The target was a bacterial DUF2969 domain-containing protein.

Target sequence: MSKKNKDIEVRVEEEKAQYNGANVLMNKLFIGKKEIGRVIPQNDKKFIIEIDGKQEGTAKNLDEAFETIIRQWNLSE

Starting antibody Fv, numbered sequentially along each chain: VH: QVQLQESGAGLVKPSETLSLTCGVAGGFNAIDKWSWIRQPPGKGLEWIGEISSFGYARYNPSLKSRVTISVDTSKSQFSLKLSSVTAADTAVYYCARLILLNLRPYVLDYWGQGTLVTVSS VL: DIQMTQSPSILSASVGDRVTITCRASQSISSSLAWYQQKPGKAPTLVIYDASILASGVPSRFSGTESGTEFTLTISSLQPDDFATYYCQQRNSYTSTFGQGTKLEIK

Predicted starting complex, target first:
Amino acid sequence: MSKKNKDIEVRVEEEKAQYNGANVLMNKLFIGKKEIGRVIPQNDKKFIIEIDGKQEGTAKNLDEAFETIIRQWNLSE
Amino acid sequence: QVQLQESGAGLVKPSETLSLTCGVAGGFNAIDKWSWIRQPPGKGLEWIGEISSFGYARYNPSLKSRVTISVDTSKSQFSLKLSSVTAADTAVYYCARLILLNLRPYVLDYWGQGTLVTVSS
Amino acid sequence: DIQMTQSPSILSASVGDRVTITCRASQSISSSLAWYQQKPGKAPTLVIYDASILASGVPSRFSGTESGTEFTLTISSLQPDDFATYYCQQRNSYTSTFGQGTKLEIK
Repeated sequence: MSKKNKDIEVRVEEEKAQYNGANVLMNKLFIGKKEIGRVIPQNDKKFIIEIDGKQEGTAKNLDEAFETIIRQWNLSE
Repeated sequence: QVQLQESGAGLVKPSETLSLTCGVAGGFNAIDKWSWIRQPPGKGLEWIGEISSFGYARYNPSLKSRVTISVDTSKSQFSLKLSSVTAADTAVYYCARLILLNLRPYVLDYWGQGTLVTVSS
Repeated sequence: DIQMTQSPSILSASVGDRVTITCRASQSISSSLAWYQQKPGKAPTLVIYDASILASGVPSRFSGTESGTEFTLTISSLQPDDFATYYCQQRNSYTSTFGQGTKLEIK
């Protein structure tokens, strides 16, 4: 396995938005200018994960949702 | 860069609550996480738990019934409370930052200098 | 419930030696393993992350490898600055666990 010395950072942007008629605080993850995924809260224990405009599943909390998006990004590289 | 500093009482009586705060200087990135680790004198490191910048905590199962970790992003601080302490809780307590280095699994990159908390009557 | 068994507990060595420290996981943890160095009276510092990737500023004499559930930290030519205690740490979706530590001391 080759080692890579790259400074790759994930940036999180919060955005107030409407999802199915409800106001939610959406979180979008970026690498540079590319949005790599977003998280839409439904309630305290359900968070929708969207990648490339498609629902890719749900998570129990924001932490799990972010880790899922990052893991998916790593697999697609 | 990022600097972390533990603060709180260094002496706690048995059965009372140990309470520490970690101040963070140099940035409080939303994706980063924040951890408490302790080390009894002359012994190894023990993970206490961690909290995301959004307030989601995970705890060492052996401590879970007694531990609460909290975060206040507006003050760039996170905290530890450990209830019902005994002499076995005497340790150096460290706060530390969890970071995704190059999108690899989280690791602890910056640590506070540590603060000794003694549990004694 | 993952246990990390670190060996040896104490390792005596001389400057210039090649040394190896091992951590064994009680079950598979993929590459979510880090190594930390701790000098007396100081906080730990990161040496290796993701089992094999060298942290910034760490000398190239340090390396990490993985085989199954065994992880190794190797110092190819021991320097005076390397005498310290070393810890492995795993982190999964639920918990994190440190190994018991290996004290690397001068022979």

All structures and changes in binding described here were computed predictions, not laboratory measurements.

## Design 1: H:K33R and H:Y106N

The first design combined H:K33R and H:Y106N (H: and L: mark the antibody's heavy and light chains; target residues have no prefix). H:K33 had formed salt bridges with D63 and E67, and H:Y106 had rested against E67. Predicted binding was far weaker than for the starting antibody, which remained the running best. No reliable binding mode emerged. Arginine preserved the positive charge, so its different shape, the loss of the tyrosine ring, or both may have been responsible.

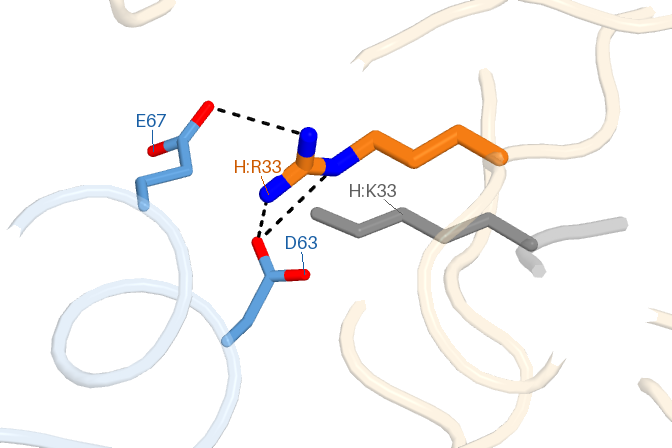
H:K33R beside D63 and E67, with the old side chain in gray, the new one in orange and target residues in blue. The close-ups each come from a single predicted structure, whose polar contacts are dashed; the text goes by what most predictions agree on, which may be fewer bonds.

## Design 2: L:S32D

L:S32D replaced a CDR-L1 serine that had made no consistent contact with the target. The mutation was predicted to be deleterious and was not kept. The aspartate only grazed R71, forming no salt bridge. An added negative charge may have been unfavorable near a helix that also carried D63 and E67.

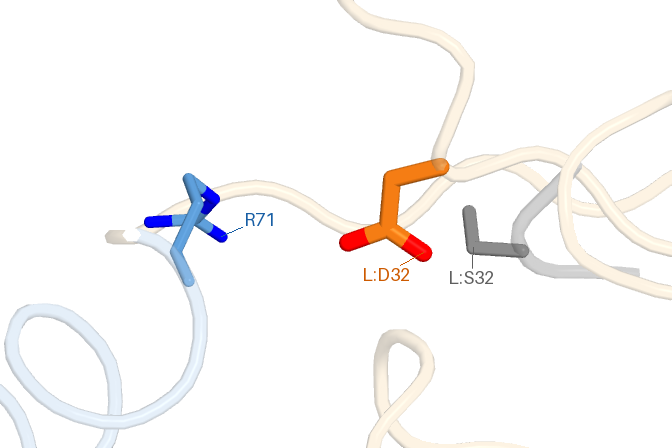
L:S32D shown with target residue R71.

## Design 3: H:N29F and L:S52K

H:N29F in CDR-H1 and L:S52K in CDR-L2 changed residues that had both lacked a stable partner on the target. The design underperformed the running best in silico. Its placement on the target was uncertain, so contacts could neither explain the loss nor assign it to one mutation.

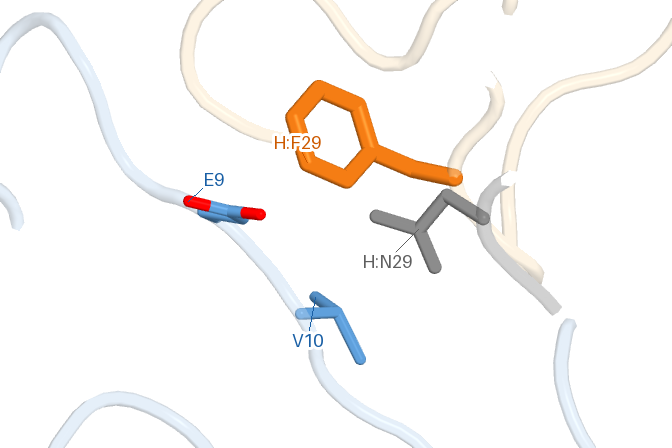
H:N29F shown with target residues E9 and V10.

## Design 4: H:Y56T and L:R91S

H:Y56T removed a ring that had lain against N61, L62 and D63, while L:R91S removed an arginine that had formed a salt bridge with E67. This design was expected to be a much weaker binder. The complex could not be modelled with confidence. Losing a positive partner for E67 was a plausible cause, although the mutations were not tested separately.

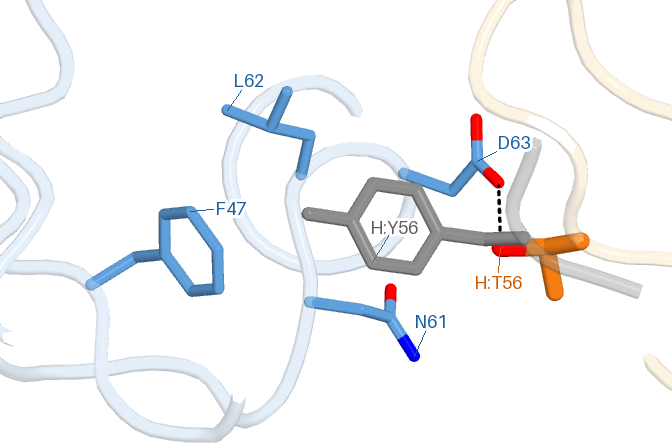
H:Y56T shown with target residues F47, N61, L62 and D63.

## Design 5: H:L100R and L:I53S

H:L100R in CDR-H3 was paired with L:I53S in CDR-L2. The leucine had only brushed I8 and I70, and the isoleucine had made no lasting contact. The design was predicted to bind more tightly and became the running best, carrying both mutations forward.

H:R100 formed a salt bridge with E67 and lay against I70, whereas L:S53 did not engage the target. Elsewhere, H:I31 exchanged V12 for V10, H:Y56 lost its contact with L62, and H:R58 lost its salt bridge with E67. The arginine seemed the likelier contributor, since its aliphatic stem and charged tip suited a helix presenting hydrophobic and acidic residues a turn apart, but this design did not isolate it.

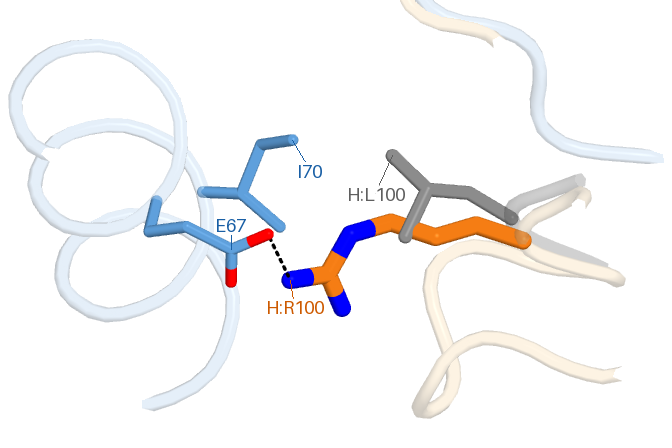
H:L100R shown with target residues E67 and I70.

## Design 6: H:A30K

H:A30K lengthened a small CDR-H1 side chain that had sat against V12. The mutation was predicted to be neutral and was not carried forward. The lysine instead lay along E14 and formed a salt bridge with it. That ion pair may have done no more than repay the cost of desolvating the charges and giving up the V12 contact.

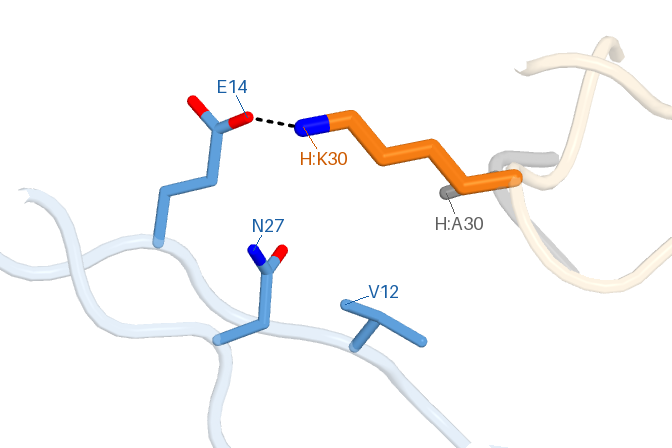
H:A30K shown with target residues V12, E14 and N27.

## Design 7: H:I31F, H:L103M and H:R104F

H:I31F, H:L103M and H:R104F were introduced together. H:I31 had contacted V10 and I70, and H:R104 had just reached N74. H:L103 had nestled against I8, V10 and W73, with a backbone hydrogen bond to N74. Predicted binding was much weaker than for the running best, and no dependable complex was obtained. The target's hydrophobic surface may have fitted branched aliphatic side chains better than a bulky ring or a flexible methionine, but the individual effects were unresolved.

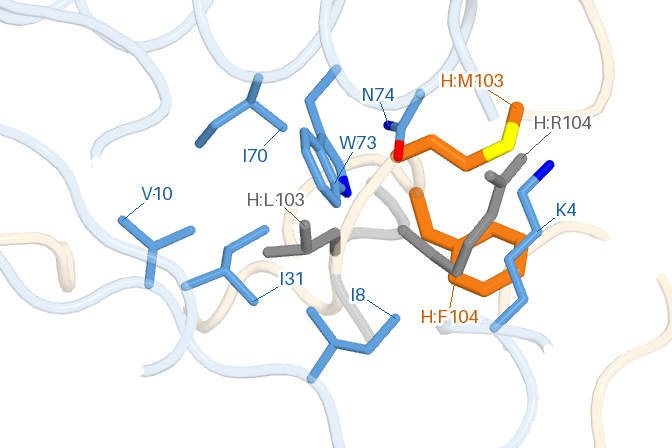
H:L103M and H:R104F laid onto the earlier design's pose, with target residues including I8, V10, W73 and N74.

## Design 8: H:F28S, H:F54Y and H:Y56T

This design carried H:F28S, H:F54Y and H:Y56T. H:F28 had made no regular target contact; in CDR-H2, H:F54 had covered L62 and F66, and H:Y56 had leaned on N61 and D63. The design outperformed the running best in silico and replaced it, with all three mutations retained.

H:Y54 preserved the ring contacts with L62 and F66, H:T56 hydrogen-bonded to D63, and H:S28 remained unengaged. H:N29 also gained a hydrogen bond to the backbone of V10. A short hydroxyl side chain may have suited D63, though no single mutation could be credited. The result also suggested that L:R91S had been the costlier change in design 4.

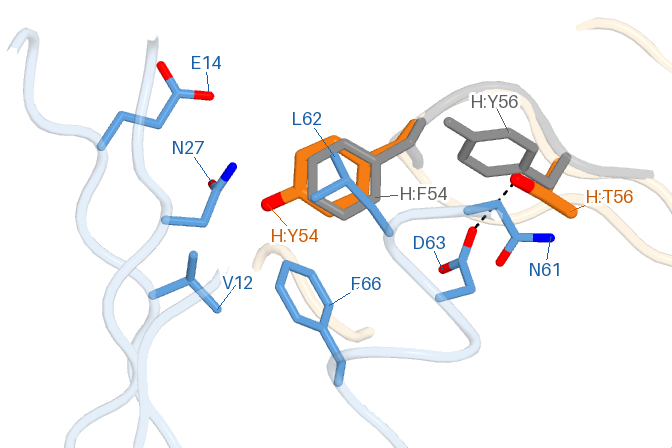
H:F54Y and H:Y56T shown with target residues including N61, L62, D63 and F66.

## Design 9: H:Y106W and H:V107A

H:Y106W and H:V107A altered neighbors in CDR-H3. In the running best, the tyrosine only skimmed E67 and the valine had no persistent contact. The pair was predicted to be strongly deleterious. H:W106 pressed against E67 and hydrogen-bonded to it, while H:A107 found no partner. These contacts did not explain the loss, which may have arisen within the loop itself.

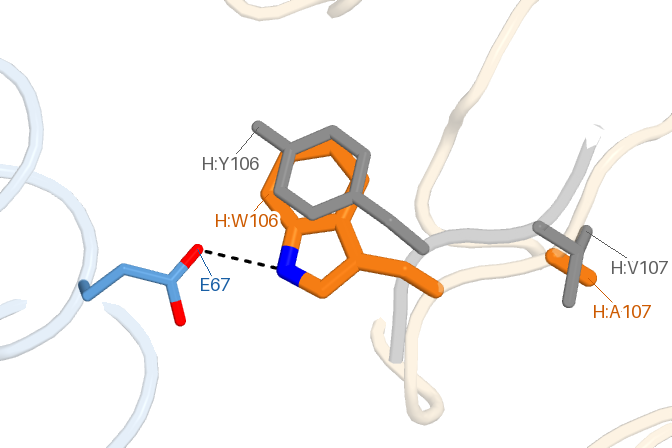
H:Y106W and H:V107A shown with target residue E67.

## Design 10: H:A30G and H:Y106W

H:A30G removed the methyl group that had rested on V12, and H:Y106W again replaced the tyrosine at the edge of E67. The design was predicted to bind more weakly than the running best. The tryptophan again lay against E67 with a hydrogen bond, but H:G30 made only glancing contact with V12 and F66. H:N29 gained a backbone-to-backbone hydrogen bond with V12, and H:N102 lost its packing against K6. Poorer packing and a more flexible CDR-H1 may have outweighed the new hydrogen bonds.

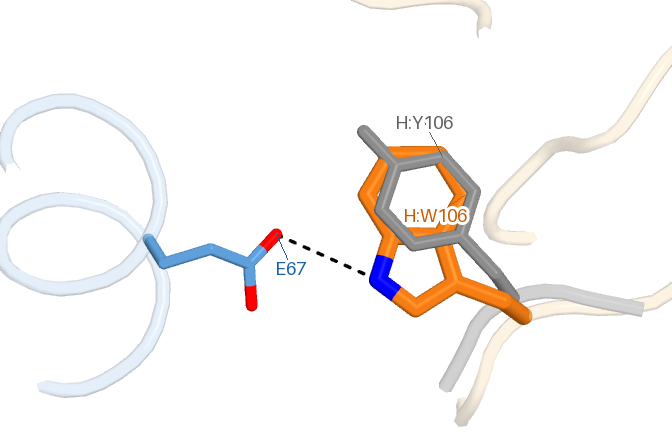
H:Y106W shown with target residue E67.

## Design 11: H:A30G, H:Y106W and H:L108M

H:A30G and H:Y106W recurred with H:L108M. The alanine had contacted V12, the tyrosine had brushed E67, and the leucine had lacked a steady partner. This combination underperformed the running best in silico by a wide margin. H:G30 scarcely reached V12, H:W106 hydrogen-bonded to E67 without packing against it, and H:N102 again lost its packing with K6. H:M108 did not engage the target, yet it was the only difference from design 10, suggesting an indirect cost through the support of CDR-H3.

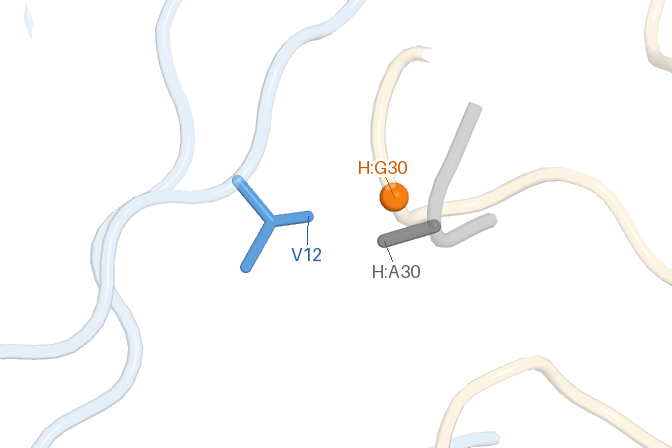
H:A30G shown with target residue V12.

## Design 12: H:R100H

H:R100H replaced the arginine that had paired with E67 and lain against I70. The variant was expected to be a far weaker binder. Histidine kept the I70 contact but lost the salt bridge. Although H:Y106 settled against E67, H:N102 lost both its packing with K6 and a hydrogen bond to the D7 backbone. Histidine is shorter and mostly uncharged at neutral pH, so this single mutation pointed to the value of arginine's reach and charge.

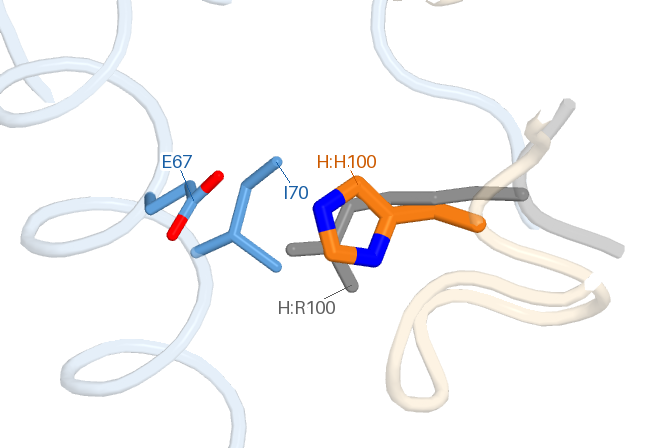
H:R100H shown with target residues E67 and I70.

## Design 13: H:N29M, H:S52Y and H:T56S

H:N29M, H:S52Y and H:T56S each changed a hydrogen-bonding residue. H:N29 had bonded to the V10 backbone, and H:S52 and H:T56 to D63. The design was predicted to bind far more weakly, and its orientation on the target was unresolved. Methionine lacked the asparagine's amide, and tyrosine may have been too large for the serine's place beside D63; either could have contributed.

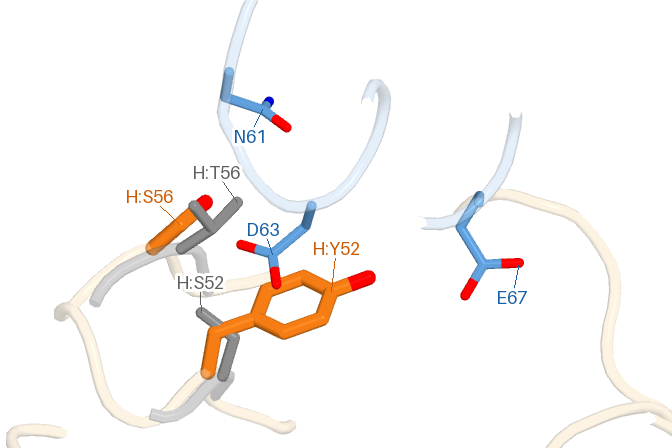
H:S52Y and H:T56S laid onto the earlier design's pose, with target residues N61, D63 and E67.

## Design 14: H:I31Y and H:Y106W

H:I31Y enlarged a residue that had packed against V10 and F66, and H:Y106W enlarged one that had lightly touched E67. Predicted binding was much weaker than for the running best. No trustworthy arrangement of the complex was found. A ring at H:31 may have crowded the hydrophobic surface, as suspected in design 7, but every other design containing H:Y106W had also underperformed.

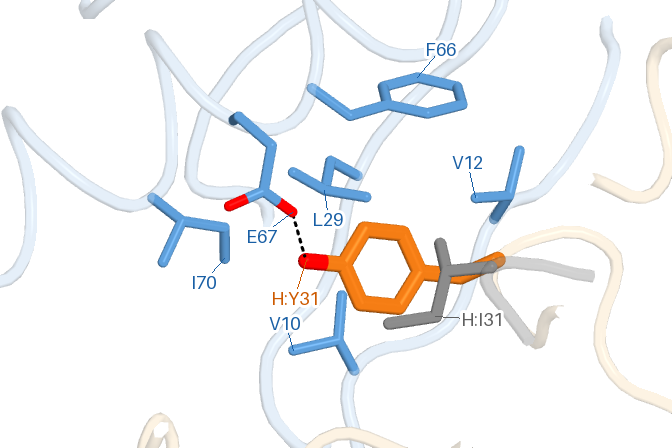
H:I31Y shown with target residues including V10, V12, F66 and I70.

## Design 15: H:I31V, H:R58N and H:I99V

H:I31V, H:R58N and H:I99V each shortened a side chain. Of the original residues, only H:I31 had consistently touched the target in the running best, at V10 and F66. The set was predicted to be neutral and was not kept. H:V31 retained only F66, H:N58 and H:V99 stayed unengaged, and H:L103 gained packing against W73. A smaller branched residue thus appeared tolerable at H:31, and the charge at H:58 seemed dispensable in this background.

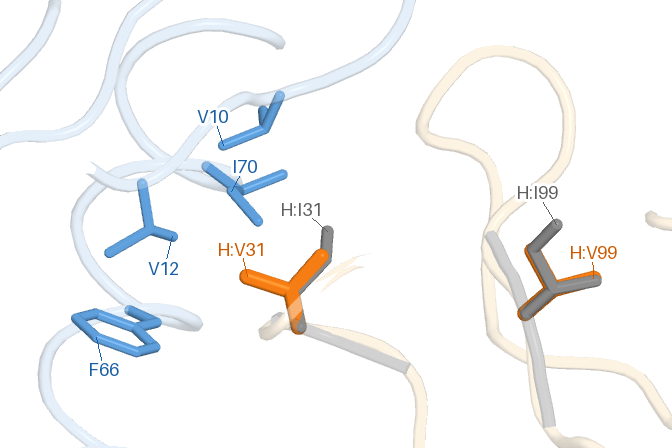
H:I31V and H:I99V shown with target residues V10, V12, F66 and I70.

## Design 16: H:S53N

H:S53N changed a CDR-H2 serine that had no sustained contact with the target. The mutation was predicted to be beneficial, and this design became the running best. The asparagine made no sustained contact either, but H:T56 gained packing against D63 while H:I31 loosened from V10. Direct contacts did not explain the gain; a subtle adjustment of CDR-H2 was one possibility.

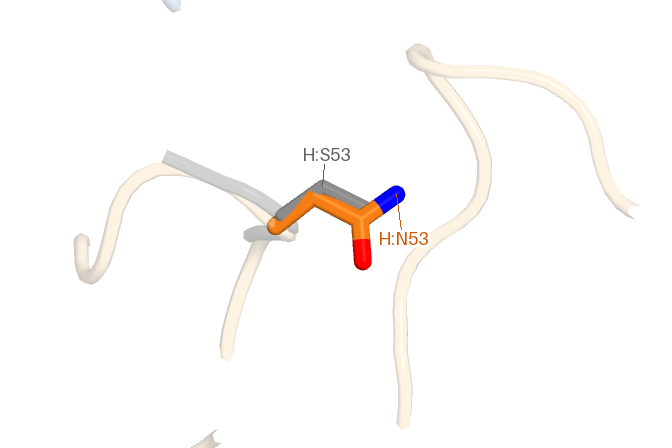
H:S53N, with no target residue close enough to be drawn.

## Design 17: H:I31V and H:N102V

H:I31V was combined with H:N102V. H:I31 by then only grazed V10, V12, F66 and I70, while H:N102 hydrogen-bonded to the I8 backbone. In silico, the design greatly underperformed the running best.

The antibody shifted on the target. H:V31 met V12 and F66, and H:V102 packed against the target's I8, V10 and I31, with its backbone hydrogen-bonding to D7, I8 and N74. H:N29 gained contacts with R11 and the V12 backbone. However, H:L103 lost its packing with I8 and E9, H:T56 lost its packing with D63, and H:D32 approached the like-charged E9. Because H:I31V had been tolerated in design 15, H:N102V was the likelier cause, perhaps by competing for the hydrophobic site of H:L103.

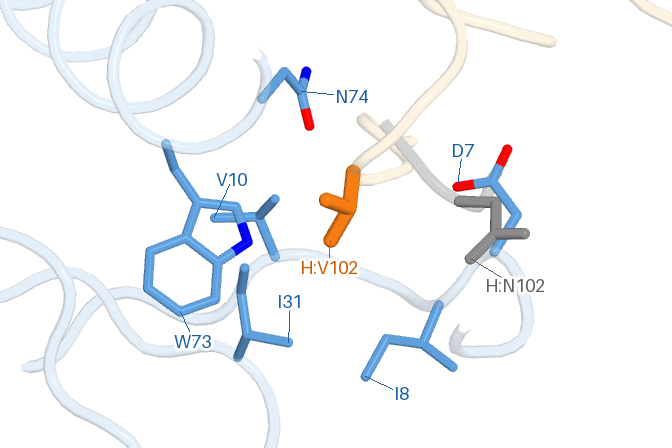
H:N102V, with the old binder laid onto the new pose, beside target residues D7, I8, V10, I31, W73 and N74.

## Design 18: H:N29F and H:R104N

H:N29F replaced the asparagine that had hydrogen-bonded to the V10 backbone, and H:R104N replaced an arginine in marginal contact with N74. Together they were predicted to be strongly deleterious, leaving the running best unchanged. The variant could not be placed reliably. Loss of the amide at H:29 may have mattered, but H:N29F had also appeared in design 3, which underperformed before that bond formed, so the ring itself may have fitted poorly. A cost from H:R104N could not be excluded.

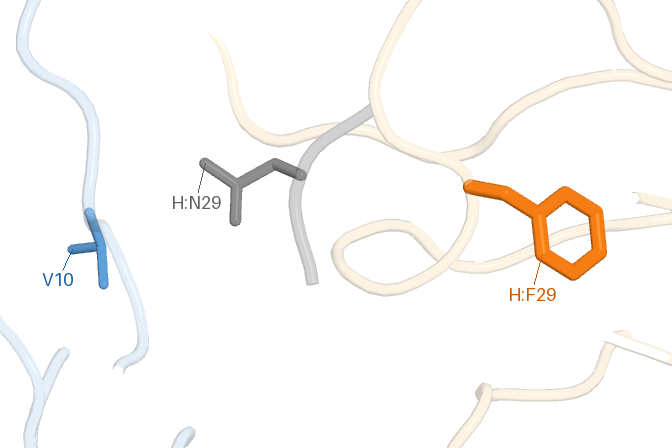
H:N29F laid onto the earlier design's pose, with target residue V10.

## The final design and the target's preferences

Design 16 was the overall best, with a confidently modelled interface and predicted binding far stronger than at the start. It carried H:F28S, H:S53N, H:F54Y, H:Y56T, H:L100R and L:I53S.

Final sequence: VH: QVQLQESGAGLVKPSETLSLTCGVAGGSNAIDKWSWIRQPPGKGLEWIGEISNYGTARYNPSLKSRVTISVDTSKSQFSLKLSSVTAADTAVYYCARLIRLNLRPYVLDYWGQGTLVTVSS VL: DIQMTQSPSILSASVGDRVTITCRASQSISSSLAWYQQKPGKAPTLVIYDASSLASGVPSRFSGTESGTEFTLTISSLQPDDFATYYCQQRNSYTSTFGQGTKLEIK

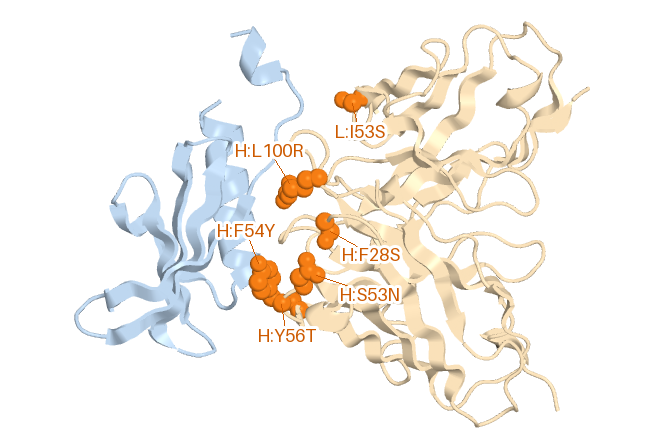
The whole final complex, with the target in pale blue, the binder in pale orange and side chains that differ from the start as orange spheres.

Along the target's acidic helix, the predictions favored a long, positive side chain at H:100 that paired with E67 while lying against I70. They also favored designs with small hydroxyl residues at H:52 and H:56 for D63 and an aromatic ring at H:54 over L62 and F66. In the neighboring hydrophobic patch, leucine at H:103 sat among the target's I8, E9, V10, I31 and W73, with its backbone bonded to N74, and alanine at H:30 sufficed for V12. Asparagines at H:29 and H:102 suited the target's backbone at V10 and I8.

The predictions disfavored histidine at H:100 and aspartate at L:32. With less certainty, because the mutations came in groups, they disfavored rings at H:29, H:31 and H:52, valine at H:102, tryptophan at H:106, and replacement of H:K33 or L:R91, early partners of the acidic helix. Added contacts alone did not ensure stronger predicted binding: the favored designs matched the helix's charge while preserving the hydrophobic fit beside it.